Minibinder designs against 4-hydroxy-tetrahydrodipicolinate synthase

The target is 4-hydroxy-tetrahydrodipicolinate synthase from a Candidatus Bathyarchaeota archaeon.

Target sequence: MHYRRIAESIDIPVLIYNNPGRTGVNLETETVRRLAEIDNIVGIKDSSGDLTLTAQYIMECPREFAVLAGRDSLILATLLYGGKGAVAATANVAPKLIVGIYESFMRGDLEKARELQFKLLQLRLAFNLGTFPAVVKEAMTILKRPSGPARSPVSSLPEDKRQRLKSILKGIGLIED

Starting binder: MSKLEERLPGPSPDAVFESEDPDFPEALVLFGPGPKPEPGAEFRLRFVDGDDPRDVTFRYRDL

In silico complex, binder last:
């Protein structure tokens, strides 16, 4: 593991990316705790999906070390434990939903925060309708032109999946009828 | 104040930063008190997953 050498050789801040889906392993909490002492290592994006591990990073690391949710479904839970934010594709599509989770949490409205988290989860699951970059781009296209005629020739999704995506966007309130 | 927030153009509860990299379709959201970033504010982060670093430039998105 070469994190110290990589961090010490550059001027820009380093965010550790715990990505067991790609790497095949989780970073151990003790390893992350030691890395967090390096000045240029500013935080971790945790995409493990293991909320116990996320909580351990938050509990064991210095308070100035930012633990960020890497899974859209775990943003509220990560916030509740003391996480500092998120890195997520749904933030491109629905930034106000994610901000709304935080604002509701800060005013103590936990029912609203949960409601918004579940709307964000519905959006995240809708990304399974296509390939990851393409479906996010299609969602953004629909948001720009929600009331226009269907324009299937410019879409990267089959028309039935595009209509399903549009229906989901309407159902969670990102577009109106 | 986290080390990440000290390196960035001012975190805020509404601070969403979009990636300038078309192959990185994710945004950074920071939670916390602070002033809104200036319009056009941007910064770079190095993501490291194992030995495979990737630099991403983020730009503030005014909501």
């Amino acid at each position: 593991m070469h994190y110290r050498r990589i961090a010490e050789s550059i001027d820009i801040p380093v965010l550790i990316y715990n990505n067991p889906g790609r790497t095949g392993v989780n970073l151990e909490t003790e390893t992350v705790r030691r890395l967090a002492e390096i000045d240029n290592i500013v935080g971790i994006k945790d995409s493990s999906g293991d909320l116990t591990l996320t909580a351990q990073y938050i509990m064991e690391c210095p308070r100035e070390f930012a633990v960020l949710a890497g899974r859209d479904s775990l943003i509220l839970a990560t916030l509740l434990y003391g996480g500092k934010g998120a890195v997520a594709a749904t933030a491109n599509v629905a930034p106000k939903l994610i901000v709304g989770i935080y604002e509701s949490f800060m005013r103590g409205d936990l029912e609203k925060a949960r409601e918004l988290q579940f709307k964000l989860l519905q959006l995240r699951l809708a990304f399974n309708l296509g390939t990851f970059p393409a479906v996010v781009k299609e969602a953004m296209t629909i948001l720009k032109r929600p009331s226009g005629p269907a324009r299937s020739p410019v879409s990267s999704l089959p028309e039935d999946k595009r209509q399903r995506l549009k229906s989901i966007l309407k159902g969670i309130g990102l577009i109106e009828d | 104040m986290s080390k990440l927030e000290e390196r960035l153009p001012g975190p805020s509860p509404d601070a969403v930063f979009e990636s300038e990299d078309p192959d990185f379709p994710e945004a950074l959201v920071l939670f916390g008190p602070g002033p809104k970033p200036e319009p056009g504010a941007e910064f770079r982060l190095r993501f490291v997953d194992g030995d495979d670093p990737r630099d991403v430039t983020f730009r503030y998105r005014d909501l």

All structures and binding changes here are computed predictions, not experimental observations.

1. Note on Ser2→Thr: predicted affinity stays about the same. In the loop before the binder's helix, Ser2 rests against target Glu64. Threonine, larger by a methyl group, also reaches target Ala66 and Lys84, and binder Asp14 picks up target Val99. The added contact seems worth little, and the starting design remains the parent, the best so far on which the next replacement is made.

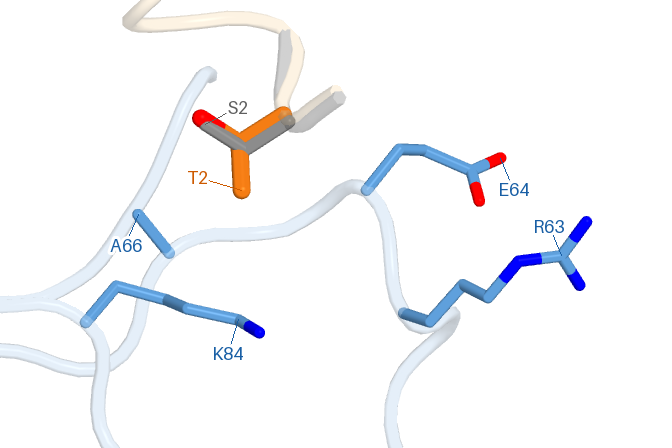
Ser2→Thr near target Glu64, Ala66 and Lys84, with the old side chain gray, the new one orange and target residues blue. The close-ups each come from a single predicted structure, whose polar contacts are dashed; the text counts only contacts that most of the models share.

2. The Asp14→Asn form of the binder is predicted to grip the target more tightly. Asp14, in the binder's first strand, sits close to the like charge of target Glu103. Neutral asparagine hydrogen-bonds to the backbone of target Val99 and lies against Val99 and Tyr102. Trading repulsion for a hydrogen bond probably explains the gain. Elsewhere, binder Pro13 and Gly32 lose their contacts with target Tyr102, while the backbone of binder Asp49 gains a hydrogen bond to target Arg22. This design becomes the parent.

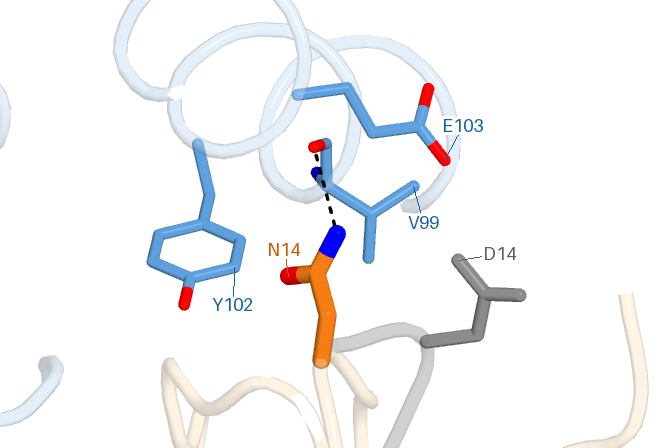
Asp14→Asn beside target Val99, Tyr102 and Glu103.

3. With Pro11→Ala, the binder likely ranks alongside the parent. Neither residue makes lasting contact with the target from this loop position, and the rigidity of the proline ring appears dispensable. The parent keeps Pro11.

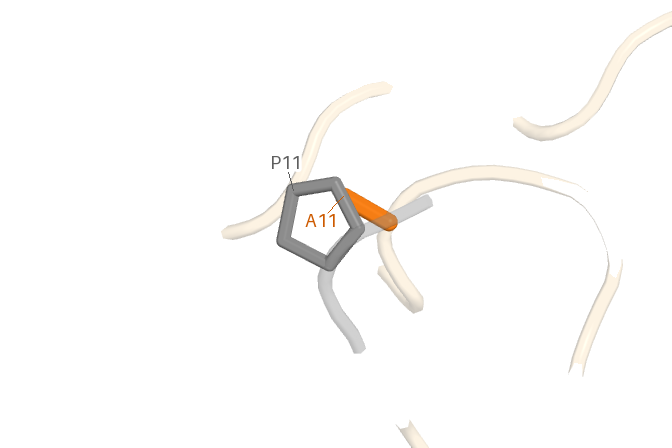
Pro11→Ala, with no target residue near enough to be drawn.

4. For Val16→Met, modelled binding gets worse. Both side chains reach from the first strand to target Ala91 and Pro95, so the extra length finds no new partner. Meanwhile binder Asn14 loses its hydrogen bond to target Val99, and binder Leu63 leaves target Lys96. Long, flexible methionine may unsettle neighbors that compact valine leaves in place. Val16 stays.

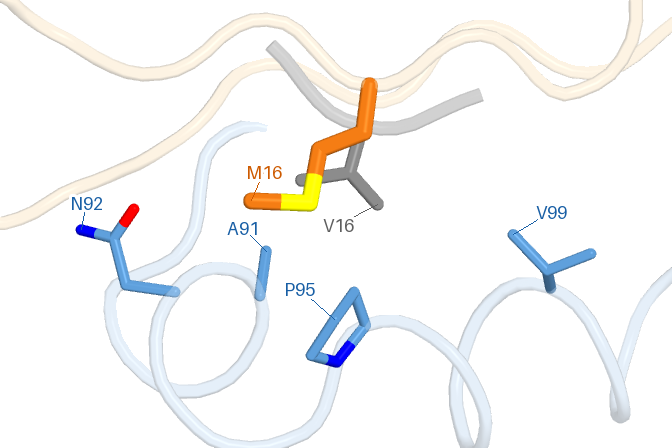
Val16→Met with target Ala91, Asn92, Pro95 and Val99.

5. Leu28→Lys hurts predicted binding badly. Leu28, in the second strand, only grazes target Leu68, Ala86 and Val87. Lysine lies against Val87 but brings its positive charge near target Lys45, and the backbone hydrogen bond from binder Asp49 to target Arg22 disappears. Repulsion may contribute, as may the loss of a nonpolar side chain beside a largely nonpolar surface. The parent retains leucine.

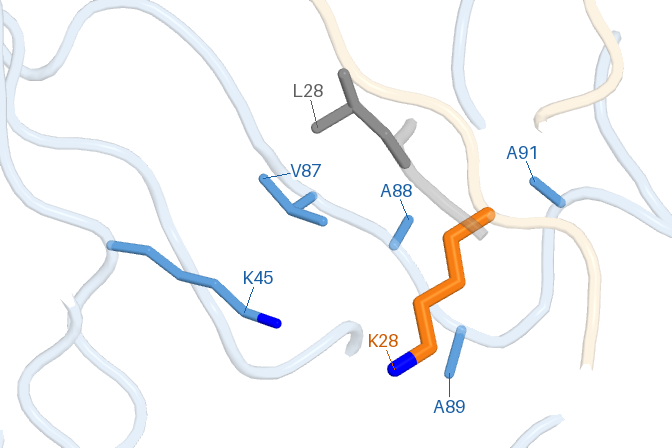
Leu28→Lys near target Lys45, Val87 and Ala88, with the old binder laid onto the new pose.

6. Outcome of Gly50→Pro: the modelled complex is about as stable as before. In the loop after the third strand, the Gly50 backbone hydrogen-bonds to target Tyr3. Proline gives up that bond and touches target Met1, while binder Asp49 loses its backbone bond to target Arg22. Either these bonds matter little or the new contact offsets them. The replacement is not carried forward.

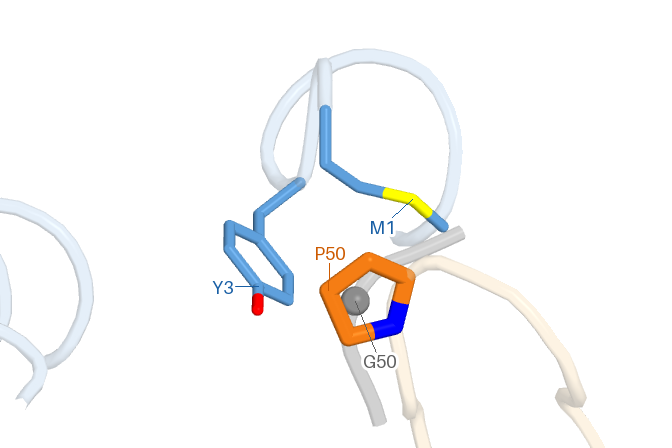
Gly50→Pro beside target Met1 and Tyr3.

7. Note on Gly32→Glu: predicted affinity falls sharply. Both residues merely brush target Tyr102 from the loop after the second strand, so direct contacts do not explain the drop. Binder Pro25 gains target Val136, but binder Asn14 loses its hydrogen bond to target Val99. The loop may need a backbone shape that glycine adopts more easily than glutamate. Gly32 stays.

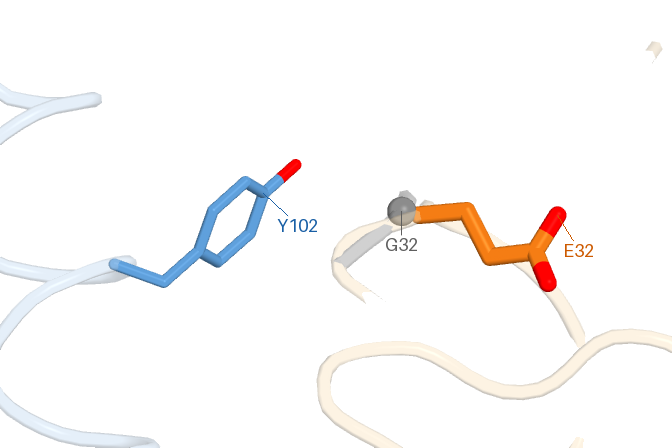
Gly32→Glu next to target Tyr102.

8. The Arg7→Leu form is expected to hold the target more tightly. From the binder's helix, Arg7 contacts target Pro13, forms a salt bridge with target Asp39 and hydrogen-bonds to target Asn40. Leucine keeps only the Pro13 contact, and binder Leu4 now touches target Leu68. Exposed polar pairs often gain little over their interactions with water, so a nonpolar side chain against the proline ring may be the better bargain. This design becomes the parent, carrying Leu7 and Asn14.

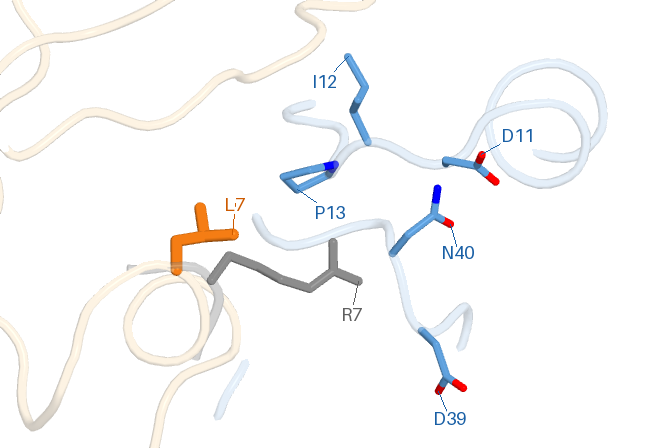
Arg7→Leu with target Pro13, Asp39 and Asn40.

9. With Phe47→Tyr, the binder likely ranks level with the parent. Phe47, in the third strand, sits against target Leu15 and Val87. Tyrosine keeps Leu15, exchanges Val87 for target Tyr17 and Lys45, and hydrogen-bonds to Lys45. Binder Leu45 also reaches target Leu15. The new bond may only repay the cost of taking a hydroxyl out of water. Phe47 is retained.

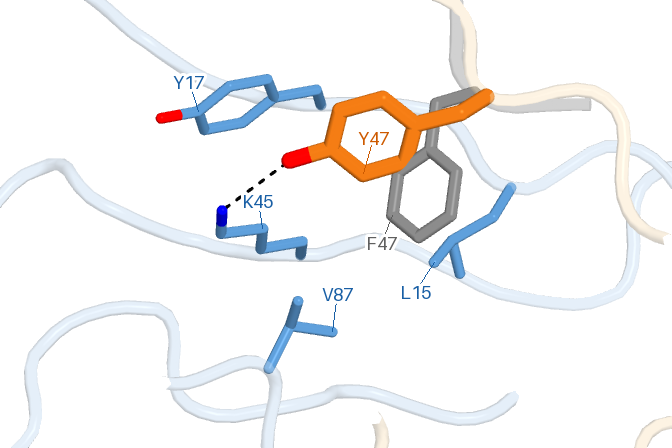
Phe47→Tyr among target Leu15, Tyr17, Lys45 and Val87.

10. As for Arg61→Gln, computed binding stays about where it was. In the binder's final loop, Arg61 hydrogen-bonds to the backbone of target Asn92 and leans on target Pro95. The shorter glutamine holds neither, and binder Asp49 also stops leaning on target Arg22. These contacts appear to contribute little. The parent is unchanged.

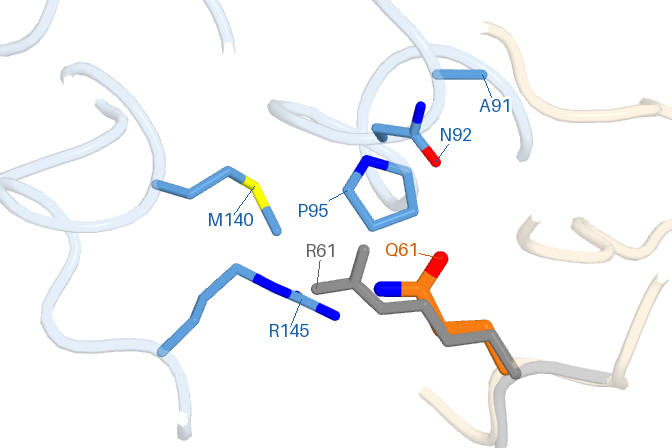
Arg61→Gln near target Ala91, Asn92 and Pro95.

11. Phe47→Ile neither helps nor hurts predicted binding. Isoleucine keeps the third strand's contact with target Leu15 and trades target Val87 for Tyr17, while binder Asp49 gains target Asn19. Together with the tyrosine design, this suggests that covering Leu15 matters more than having an aromatic ring. The parent keeps phenylalanine.

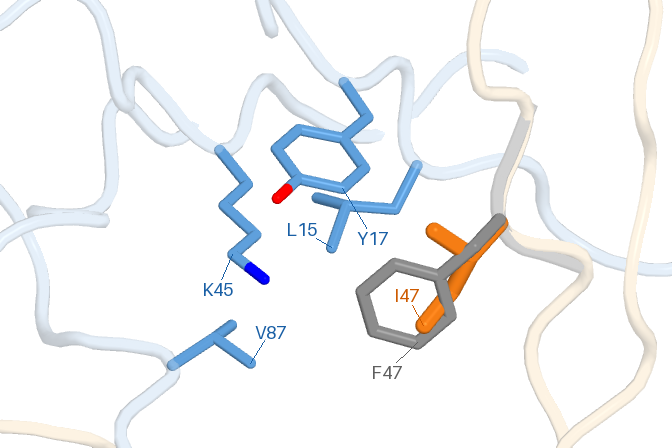
Phe47→Ile with target Leu15, Tyr17, Lys45 and Val87.

12. Outcome of Asp49→Met: the complex is predicted to be about equally stable. Asp49, in the loop after the third strand, touches target Tyr17 and holds target Arg22 through a salt bridge and a backbone hydrogen bond. Methionine loses these polar links but lies along target Tyr17, Arg22 and Thr23, and binder Phe47 gains target Lys45. Nonpolar contact seems to serve as well as charge pairing here. Asp49 stays.

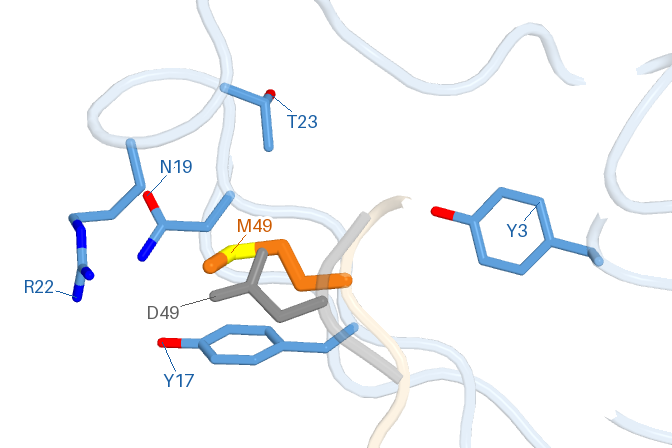
Asp49→Met beside target Tyr17, Arg22 and Thr23.

13. Note on Phe47→Leu: expected affinity is essentially unchanged. Like isoleucine, leucine touches target Leu15 and Tyr17 and lets go of Val87, and binder Asp49 again reaches target Asn19. This strand position appears to accept large hydrophobic side chains of varied shape, all of which meet Leu15. The replacement is not kept.

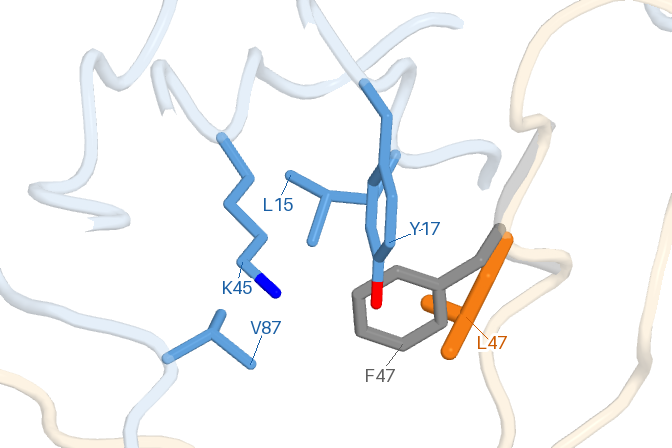
Phe47→Leu facing target Leu15, Tyr17, Lys45 and Val87.

14. The Asp49→Gln form grips the target about as tightly as the parent in the model. Glutamine gives up the links to target Arg22, stays against Tyr17, touches Thr23 and hydrogen-bonds to Asn19. Acidic, nonpolar and neutral polar side chains thus fare alike in this loop, each finding its own partners around target Tyr17. The parent keeps aspartate.

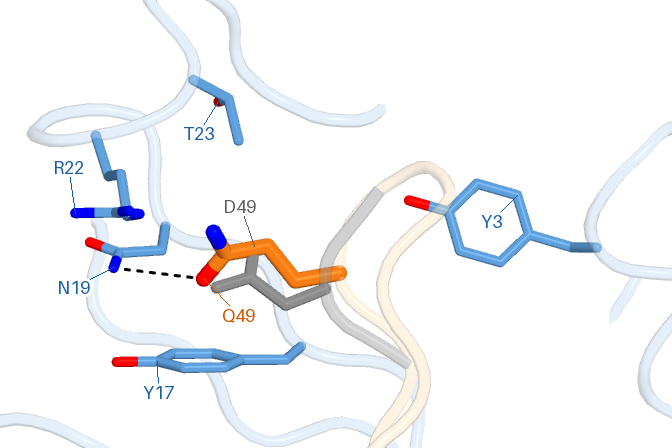
Asp49→Gln with target Tyr17, Asn19, Arg22 and Thr23.

15. With Asn14→Gly, the binder likely ranks far below the parent. Without a side chain, this first-strand position loses the hydrogen bond to target Val99 and keeps only faint contact with Val99 and Tyr102. Binder Val29 also loses its packing against target Ala86, and binder Leu63 leaves Val99. Glycine lacks charge just as asparagine does, so avoiding repulsion from target Glu103 is apparently not enough. The amide's contacts probably count, and glycine may also loosen the strand. Asn14 stays.

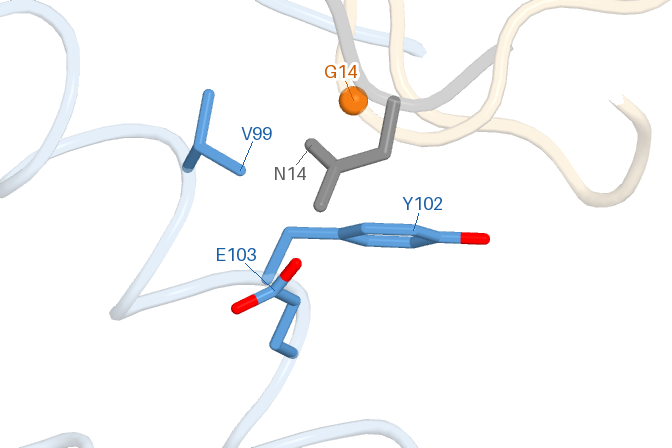
Asn14→Gly beside target Val99, Tyr102 and Glu103.

16. When it comes to Glu6→Arg, predicted binding gets better. Glu6, in the binder's helix, has no persistent partner on the target. Arginine extends along target Asp39, Asn40 and Val42 and hydrogen-bonds to the Asp39 backbone. Its reach probably accounts for the gain, and a positive charge may suit this acidic loop, although no salt bridge appears. Binder Leu45 gains target Leu15, while binder Leu4 loses target Val42 and Leu68 and binder Asp49 stops leaning on target Arg22. This design becomes the parent, with Arg6, Leu7 and Asn14.

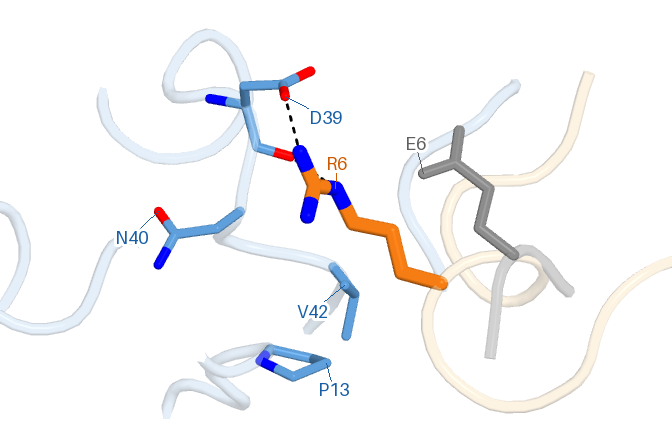
Glu6→Arg with target Pro13, Asp39, Asn40 and Val42.

17. Leu28→Pro greatly hurts computed binding. Proline only skims target Val87, Ala88 and Ala89, and the binder shifts on the target. Binder Lys3 loses its hold on target Ala36 and Glu64 and bonds to the Asp39 backbone, while binder Leu4 and Pro11 find target Glu64 and Val99, respectively. Proline has no backbone NH and fits strands poorly, so it may distort the second strand, where binder Ala27 and Val29 pair with the target. Leu28 stays.

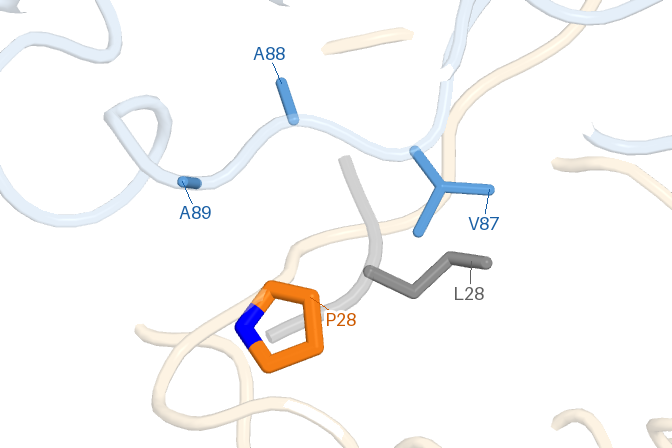
Leu28→Pro near target Val87, Ala88 and Ala89, with the old binder laid onto the new pose.

18. Outcome of Val29→Trp: the modelled complex is destabilized. Val29, in the second strand, pairs its backbone with target Ala86 and nestles against Ala86 and Ile98. Tryptophan keeps the backbone bond and reaches target Ile75, Ile98, Val99 and Ile101. Binder Pro25, Ala27 and Phe31 gain contacts too, but Phe31 loses target Ile98 and binder Arg6 loses target Asn40. The bulky ring probably crowds a site that valine already fits, despite touching more of the target. Val29 is retained.

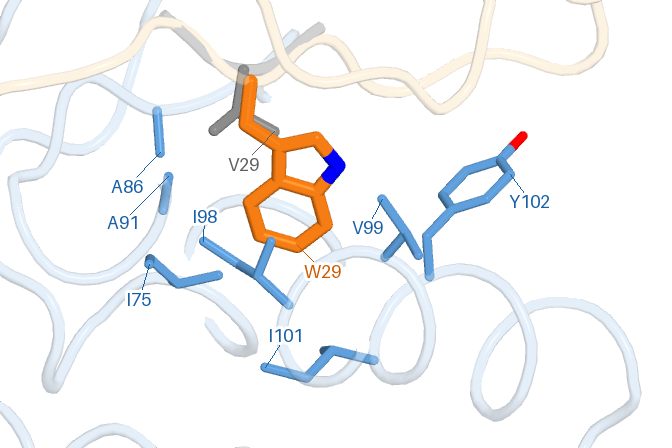
Val29→Trp among target Ile75, Ala86, Ile98, Val99 and Ile101.

19. Note on Leu28→Asp: predicted affinity weakens greatly. Aspartate makes a backbone bond with target Ala88, touches Ala91 and hydrogen-bonds to Asn92. Ala88 is normally the partner of binder Ala27, so the strand may have slipped. Binder Asn14 gains a hydrogen bond to target Glu103 and binder Leu4 regains target Val42, but binder Arg6 loses target Asp39 and Asn40. Since either charge and proline all fare badly, leucine probably helps by keeping the strand well formed and well placed, more than through its light contacts. The parent stands.

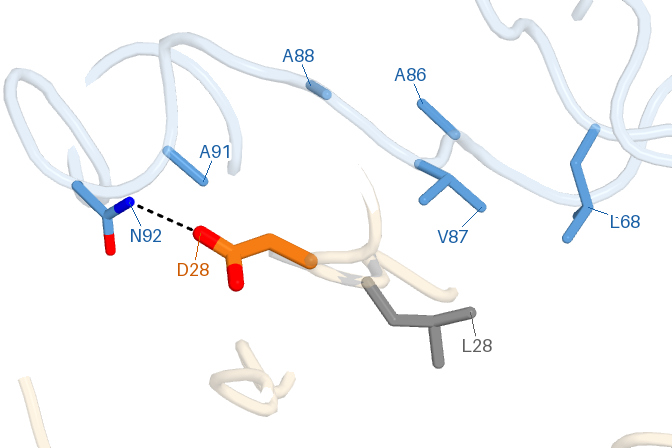
Leu28→Asp with target Ala86, Val87, Ala88, Ala91 and Asn92.

The best design overall is design 16, which combines Asp14→Asn, Arg7→Leu and Glu6→Arg. It is predicted to bind far better than the starting design, and its interface is modelled with confidence.

Final binder: MSKLERLLPGPSPNAVFESEDPDFPEALVLFGPGPKPEPGAEFRLRFVDGDDPRDVTFRYRDL

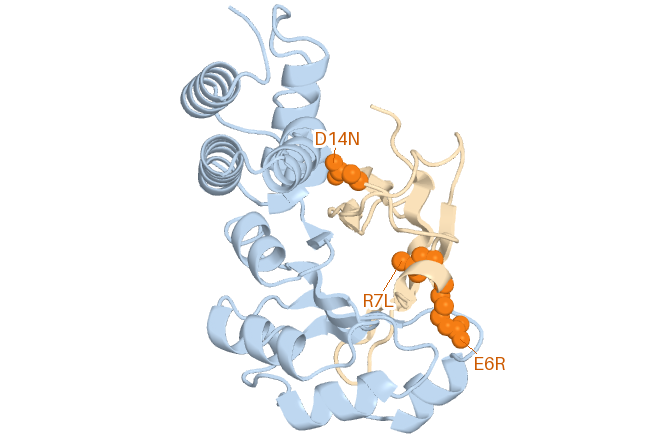
The final complex, with the target pale blue, the binder pale orange and the side chains that differ from the start as orange spheres.

The predictions favor a binder that pairs backbone to backbone with the target's strands and adjoining loops. Binder Ala27, Val29 and Phe31 pair with target Ala88, Ala86 and Lys84, while binder Arg46 and Val48 pair with target Pro13, Leu15 and Tyr17. Binder Phe31 also covers target Ile75, Leu79, Ile98 and Tyr102, binder Glu26 forms a salt bridge with target Lys45, and binder Lys3 bonds to the backbone around target Ile38. Of these positions only 29 is varied, so the importance of the rest is inferred from the structures.

Around this core, the predictions favor a neutral amide at binder position 14 for the target's Val99 backbone, compact valines at 16 and 29, leucine at 28 and glycine at 32. In the binder's helix, they favor leucine at 7 against target Pro13 and a long, basic side chain at 6 along target Asp39 and Asn40. Position 47 accepts varied large hydrophobic residues against target Leu15, and positions 2, 11, 49, 50 and 61 tolerate the replacements tried.

They disfavor an acid or glycine at binder position 14, extra bulk at 16 or 29, a charge or proline at 28, and glutamate at 32. Added contacts alone do not improve predicted binding, and the replacements that weaken it all lie in or just after the binder's first two strands.